The target is a bacterial corrinoid adenosyltransferase.

Target sequence: MAKVTTGTGDTGYTGLLGEQRVPKYDPRPETFGTVDEATSALGLARATTNDPRVKEVIYHVQQELYLLMGELATPPENYEAMGLRITSEHVQSLENIEEELKLEVNIPNKFIIPGDSIGGAALDLARTIIRRSERMAVKLLHDGVIQNGEVVRYLNRLSDLIFVLARYVEVKSSLAQRPQEGE

Starting minibinder sequence: GEEEAQRLYDEALADFIAAQQALKSVLDNGYPEGSPEYNEAMDEYKVALKEVKDRFSELLEAQEASQ

Modelled complex:
């Protein structure tokens, strides 16, 4: 069941208690912890694929996810001074990479059961974790814990890119196993 | 206890904010991904971020034990 929080915890609950000695709950660490889990799954994918293009894309995404986690870890009072944020340009870059990958191979439109390659399976796992982190980030944005909608857009676009990348890995692996004689 | 765990978390967060400012400075000065300057600042940023995660976990454990 989805928890619906419309800011009540931000406006009435904590304020009525008046205590500032110990933060009782901060939902951001759960969210960036889930993103961190996704970076580990991406690391497995990077370590288990041989395609330099795939390794490069994964590494770049991992670097951007560290920036995203840092944005989530930054308290509101420090947010404006820091300036390290996910931007619409980061989101556009994911979209551009996805389109490039689609031009390089024909991505099958058939249902694919994860597991045809270790690298592809790791990417499919990372995608499920990213989708979970996106739902968490939507809640943070809805509750006013974070203000930057590009965080949510980034995670959303990333799940699409990872899907395409997993299929790209599987297509490239299948092609690499075919005899090249007479091509 | 919880007070010590809170103090350690606060320290880790302060270190992370400083590391974030250092990385921002490197990026603002135009050092690209992969450069030595970027790599050094990003490595320190990652270490500080990991510390914040670890201290948060310890704080949550301390908070649960105090209930």
């Amino acid at each position: 069941m989805a928890k619906v929080t419309t800011g009540t915890g931000d406006t009435g609950y904590t304020g009525l208690l008046g205590e500032q000695r110990v933060p009782k709950y901060d939902p951001r660490p759960e969210t960036f912890g889930t993103v961190d889990e996704a970076t580990s799954a991406l690391g497995l994918a990077r370590a288990t694929t041989n395609d330099p293009r795939v390794k490069e894309v994964i590494y770049h995404v991992q670097q951007e996810l560290y920036l995203l986690m840092g944005e989530l870890a930054t308290p509101p009072e420090n947010y404006e001074a820091m300036g390290l944020r996910i931007t619409s340009e980061h989101v556009q870059s994911l979209e551009n990479i996805e389109e490039e990958l689609k031009l390089e191979v024909n991505i099958p439109n058939k249902f694919i059961i994860p597991g045809d390659s270790i690298g592809g399976a790791a990417l499919d796992l990372a995608r499920t974790i990213i989708r979970r982190s996106e739902r968490m980030a939507v809640k943070l944005l809805h509750d006013g814990v974070i203000q930057n909608g590009e965080v949510v857009r980034y995670l959303n676009r990333l799940s699409d890119l990872i899907f395409v990348l997993a299929r790209y890995v599987e297509v490239k692996s299948s092609l690499a196993q075919r005899p090249q004689e007479g091509e | 206890g919880e007070e010590e765990a809170q103090r350690l978390y606060d320290e880790a967060l302060a270190d992370f904010i400083a590391a974030q400012q250092a990385l921002k400075s490197v990026l603002d000065n135009g050092y690209p991904e992969g450069s030595p300057e970027y790599n050094e600042a990003m490595d320190e940023y990652k270490v500080a971020l990991k510390e914040v995660k670890d201290r948060f976990s310890e704080l949550l454990e301390a908070q649960e034990a105090s209930q």

All structures and binding outcomes here were computed by a prediction model, and none was measured in an experiment.

## Step 1: L49W

The binder's L49, on helix 2, lay against target M69 and G70. Replacing it with tryptophan sent computed binding down. W49 reached target F32 and Y66 and kept M69, but lost G70. The bulky ring probably fitted this spot less snugly than leucine, so the starting design remained the parent, the base for the next replacement.

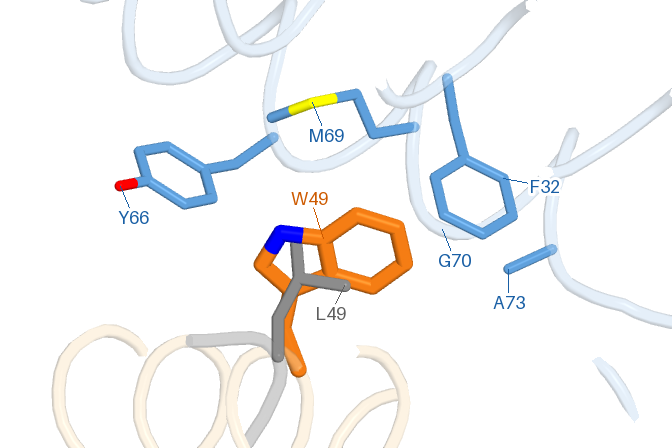
L49W with target F32, Y66, M69, G70 and A73; the old side chain is gray, the new one orange and the target's residues blue. Throughout, dashed lines are the polar contacts of just the one model drawn; the text counts only contacts that most of the models share.

## Step 2: K46H

Histidine replaced K46, a helix 2 lysine that hydrogen-bonded to target Q63 and leaned on Y66. The variant came out behind in the prediction. H46 still met target Y66, but the hydrogen bond was gone, perhaps because the shorter, stiffer side chain could not reach its partner.

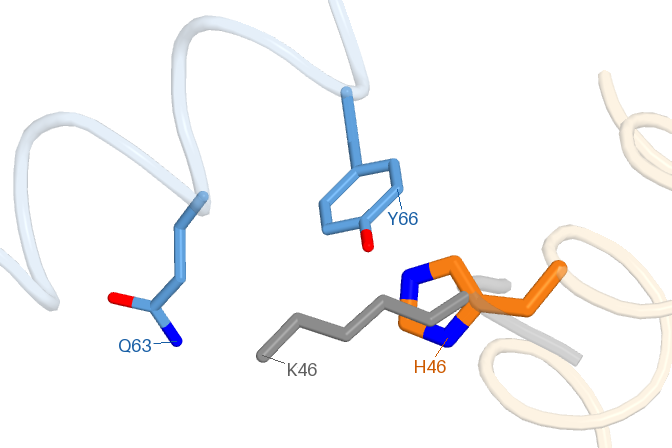
K46H beside target Q63 and Y66.

## Step 3: K24N

On helix 1, the binder's K24 rested on the target loop residues G83 and L84. Asparagine here was predicted to weaken binding. N24 touched the same pair, so the contacts did not explain the drop, though asparagine's lower preference for helices may have contributed.

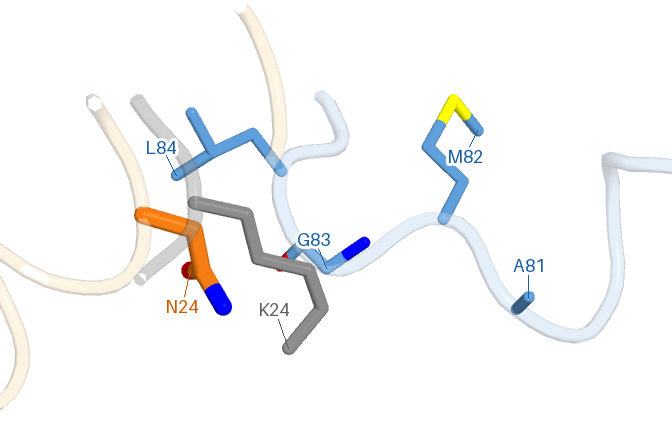
K24N next to target A81, M82, G83 and L84.

## Step 4: K46E

This replacement reversed the charge of binder K46, the partner of target Q63 and Y66. It ranked worse than the parent. E46 made no hydrogen bond to target Q63 and only grazed Y66. Histidine had lost the same bond, which suggested that lysine's long reach and donor group mattered.

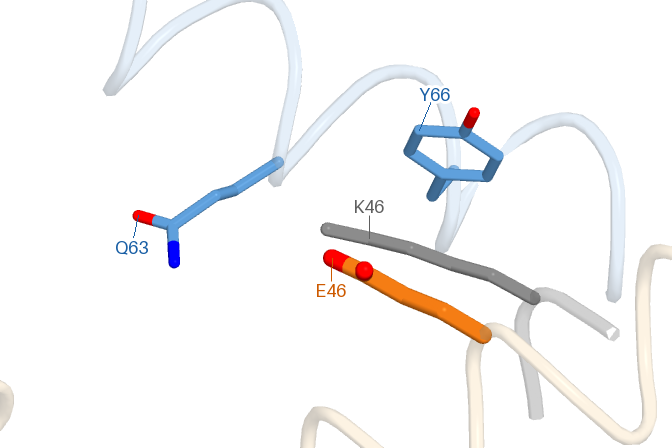
K46E with target Q63 and Y66.

## Step 5: Q21F

Q21, on binder helix 1, had only brushed target M82 before it was changed to phenylalanine. Computed binding went down. F21 did settle against that methionine, but the whole binder shifted. Its Y9 gained a hydrogen bond to target D26 and contact with P29, while its L13 left target P75 and its K53 left target F32. The rearrangement apparently cost more than it returned.

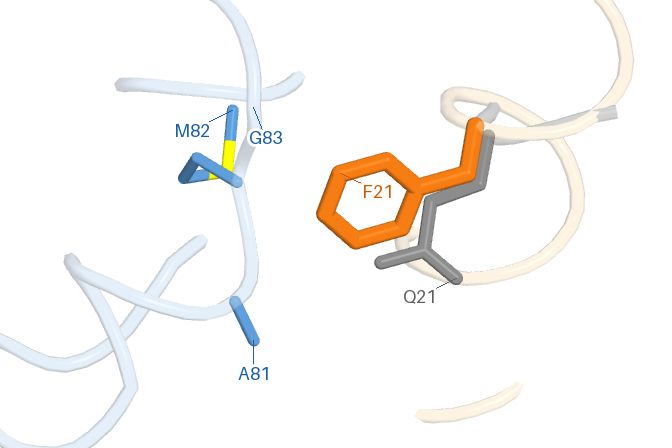
Q21F near target A81, M82 and G83, with the old binder laid onto the new pose.

## Step 6: K24I

Isoleucine took the place of binder K24, which lay across target G83 and L84. The variant ranked far worse. It could not be placed reliably on the target, leaving no new contacts to interpret. Together with asparagine's result, this hinted that the site preferred a long, flexible side chain that sits comfortably in a helix.

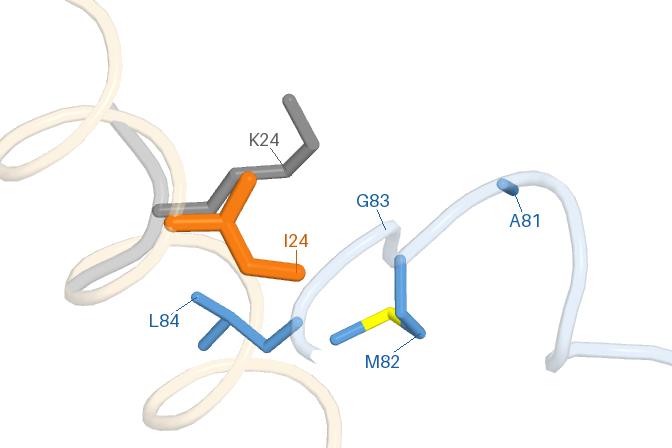
K24I laid onto the parent's pose, near target A81, M82, G83 and L84.

## Step 7: L49V

Binder L49, in contact with target M69 and G70, was shortened to valine. Computed binding fell sharply. V49 touched target Y66 and M69 but, like tryptophan, missed G70. Glycine has no side chain and lets a partner approach the backbone closely, and leucine seemed to have the length and shape to do so.

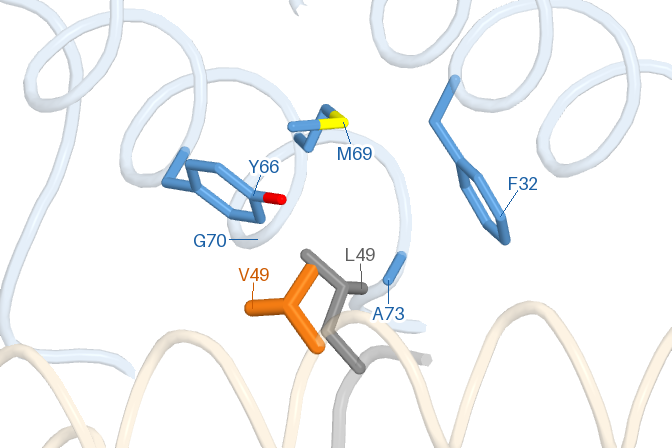
L49V among target F32, Y66, M69, G70 and A73.

## Step 8: M42N

M42, on binder helix 2, made only light contact with target Q63 and L67. With asparagine there, the design came out far behind in the prediction, and no dependable bound arrangement emerged. Such faint contacts hardly explained so large a loss. Methionine may have supported the helix or sheltered nearby hydrophobic packing.

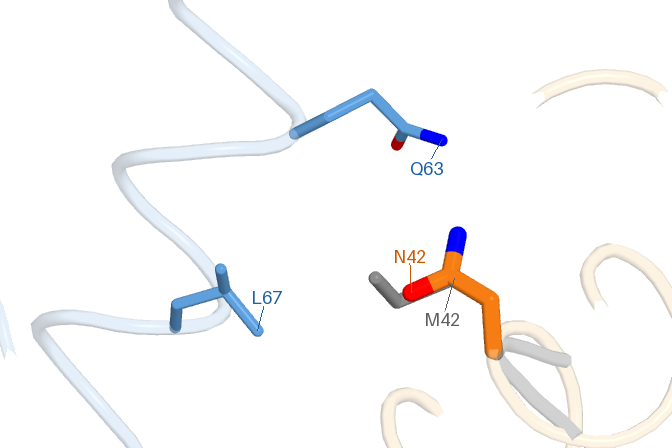
M42N laid onto the parent's pose, beside target Q63 and L67.

## Step 9: K53M

Methionine replaced K53 on binder helix 2, where the lysine touched target F32 and formed a salt bridge with D36. This was predicted to strengthen binding greatly, and the variant became the parent. M53 gave up the salt bridge, kept target F32 and added M69. An uncharged, flexible chain probably suited these hydrophobic neighbours, and a salt bridge exposed to water often contributes little.

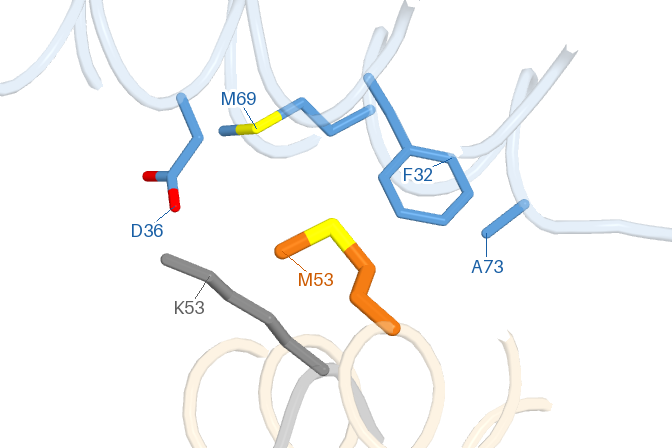
K53M with target F32, D36, M69 and A73.

## Step 10: L59I

In the new parent, L59 on helix 2 touched target V22. Exchanging it for isoleucine left computed binding about level, and the replacement was not kept. I59 had no lasting contact with the target, suggesting that the leucine's contact had been worth little.

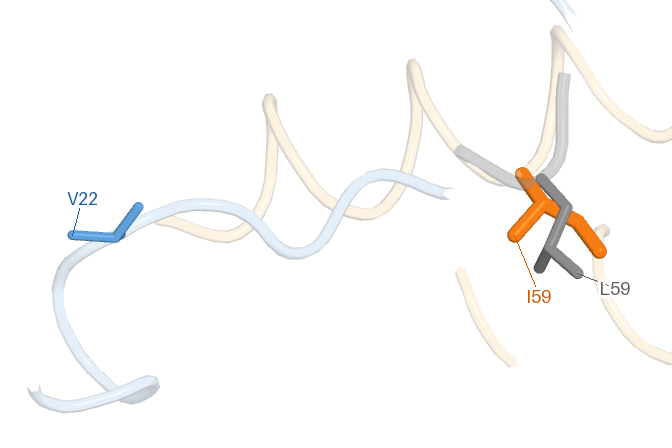
L59I near target V22.

## Step 11: Q21V

Valine was tried at binder Q21, which had no consistent target contact in this parent. The two designs ranked about the same, so glutamine stayed. V21 did not engage the target either, and was presumably too small to move the binder as phenylalanine had.

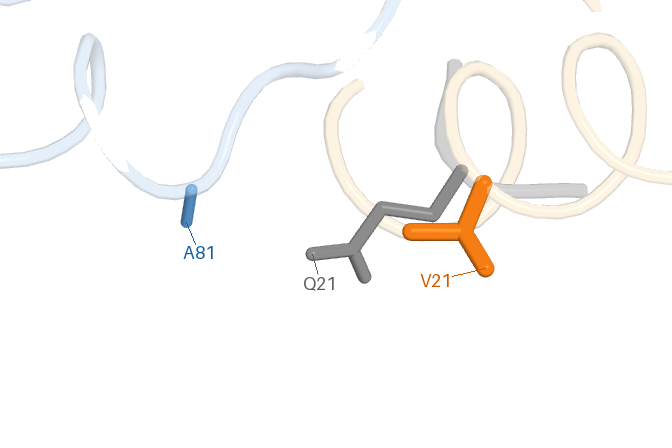
Q21V near target A81.

## Step 12: V52F

V52, on binder helix 2, just skimmed target A73. With phenylalanine in its place, computed binding went up, and V52F joined K53M in the parent. F52 pressed against target A73 and P75. The larger ring likely bridged a gap to a nonpolar patch that valine could scarcely reach.

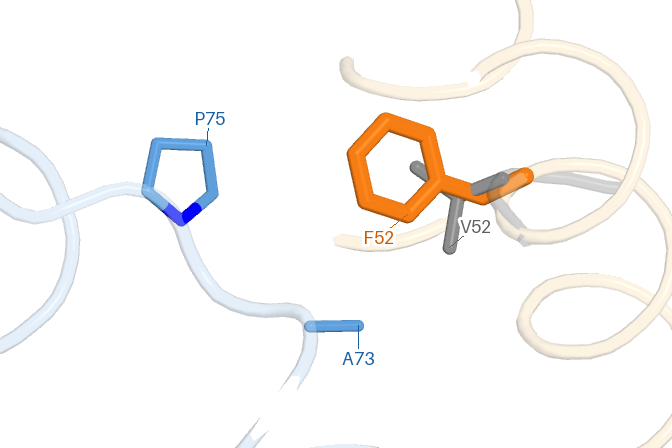
V52F beside target A73 and P75.

## Step 13: S57I

Further along binder helix 2, S57 lightly touched target P29. Isoleucine there made no clear difference to predicted binding and was not carried forward. I57 only brushed target P29 and F32, so the added hydrophobic surface probably stayed mostly unburied.

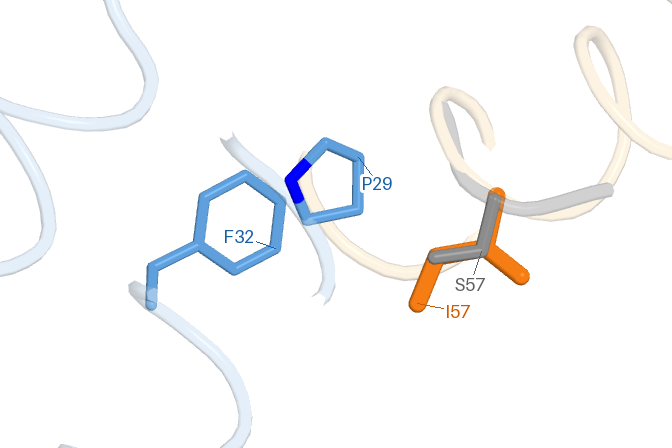
S57I with target P29 and F32.

## Step 14: D10N

Asparagine removed the charge of D10, a binder helix 1 residue without a stable target partner. The variant ranked level with the parent, which was retained. N10 found no partner either. Elsewhere, binder E64 came against target K24, with no evident benefit.

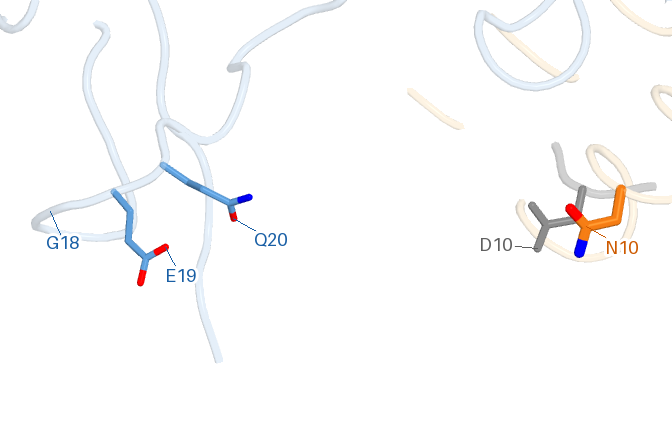
D10N with the target's G18, E19 and Q20.

## Step 15: L49E

Binder L49 now nestled against target Y66, M69 and G70, and was replaced by glutamate. The change was predicted to weaken binding severely, and leucine stayed. No trustworthy pose was obtained, but burying a negative charge on this largely nonpolar surface would be expected to cost a great deal.

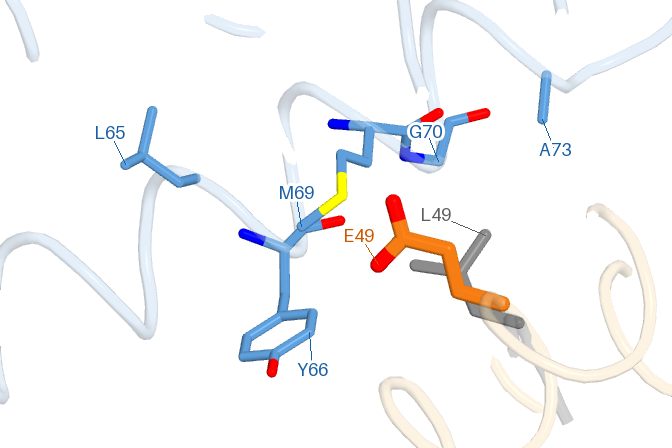
L49E laid onto the parent's pose, among target L65, Y66, M69, G70 and A73.

## Step 16: D10S

Binder D10, still without a regular target contact, was changed to serine. Computed binding hardly moved, and the parent was unchanged. S10 also stayed free of the target, although binder E33 picked up a hydrogen bond to target Q63. Both replacements at position 10 suggested a tolerant site outside the interface.

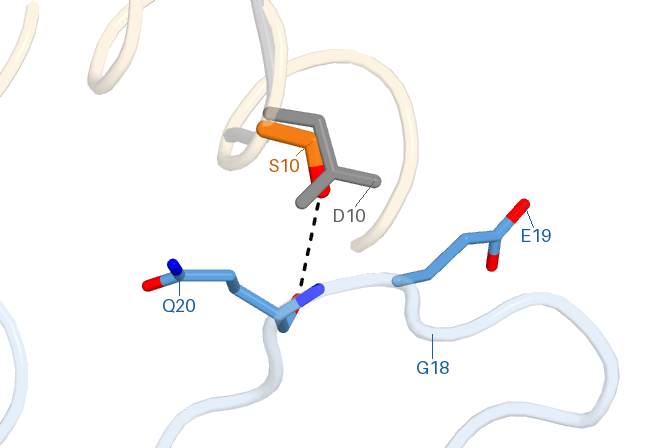
D10S with the target's G18, E19 and Q20.

## Step 17: Q20A

Alanine replaced the binder's Q20 on helix 1. This glutamine had hydrogen-bonded to target T74 in the starting design, but in the parent it only lay against M82 and L84. The variant came out ahead in the prediction and was kept.

A20 held both contacts. In addition, binder I17 met target A81, binder Q21 hydrogen-bonded to that residue's backbone, and binder Y45 reached target L84. A small, helix-friendly side chain probably let its neighbours settle closer to the target loop.

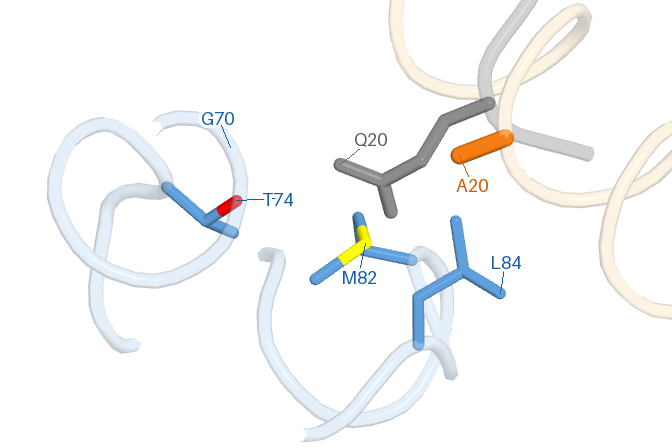
Binder Q20A with target G70, T74, M82 and L84.

## What the predictions favor

The best design of the series carried Q20A + V52F + K53M. It ranked far better than the start, and its interface was confidently predicted.

Final sequence: GEEEAQRLYDEALADFIAAAQALKSVLDNGYPEGSPEYNEAMDEYKVALKEFMDRFSELLEAQEASQ

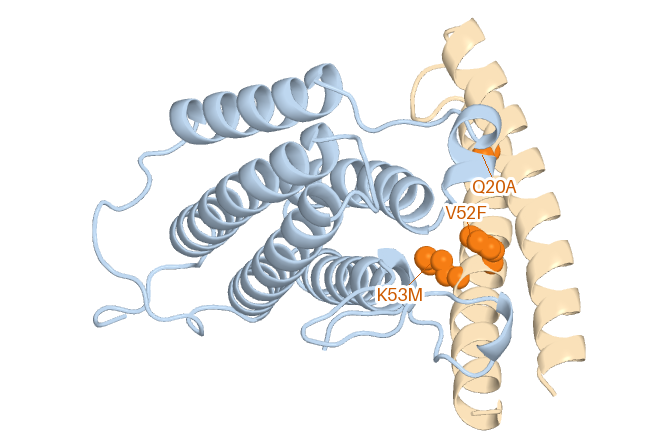
The final complex, with the target pale blue, the binder pale orange and the side chains that differ from the start as orange spheres.

The predictions favor well-fitted hydrophobic side chains on binder helix 2. Leucine at 49 covered target Y66, M69 and G70, and outranked larger, smaller and charged alternatives. Methionine at 53, against target F32 and M69, gave the largest computed gain, and phenylalanine at 52 extended the packing to target A73.

Beside this patch, they favor lysine at binder position 46, bonded to target Q63, and methionine at 42. Binder Y45 and E33 hydrogen-bonded to the target's Y66 backbone and H60, respectively, while binder F16 covered target G70 and M82 and binder F56 lay around target P29. These four were never varied, so their importance remains untested.

Facing the target loop from A81 to L84, the predictions favor a small alanine at binder position 20 and a long lysine at 24. The replacements tried at binder positions 10, 57 and 59 made little difference. The changes to avoid in the binder are a bulky ring at 21, asparagine or isoleucine at 24, asparagine at 42, histidine or glutamate at 46, and especially a shortened or charged side chain at 49.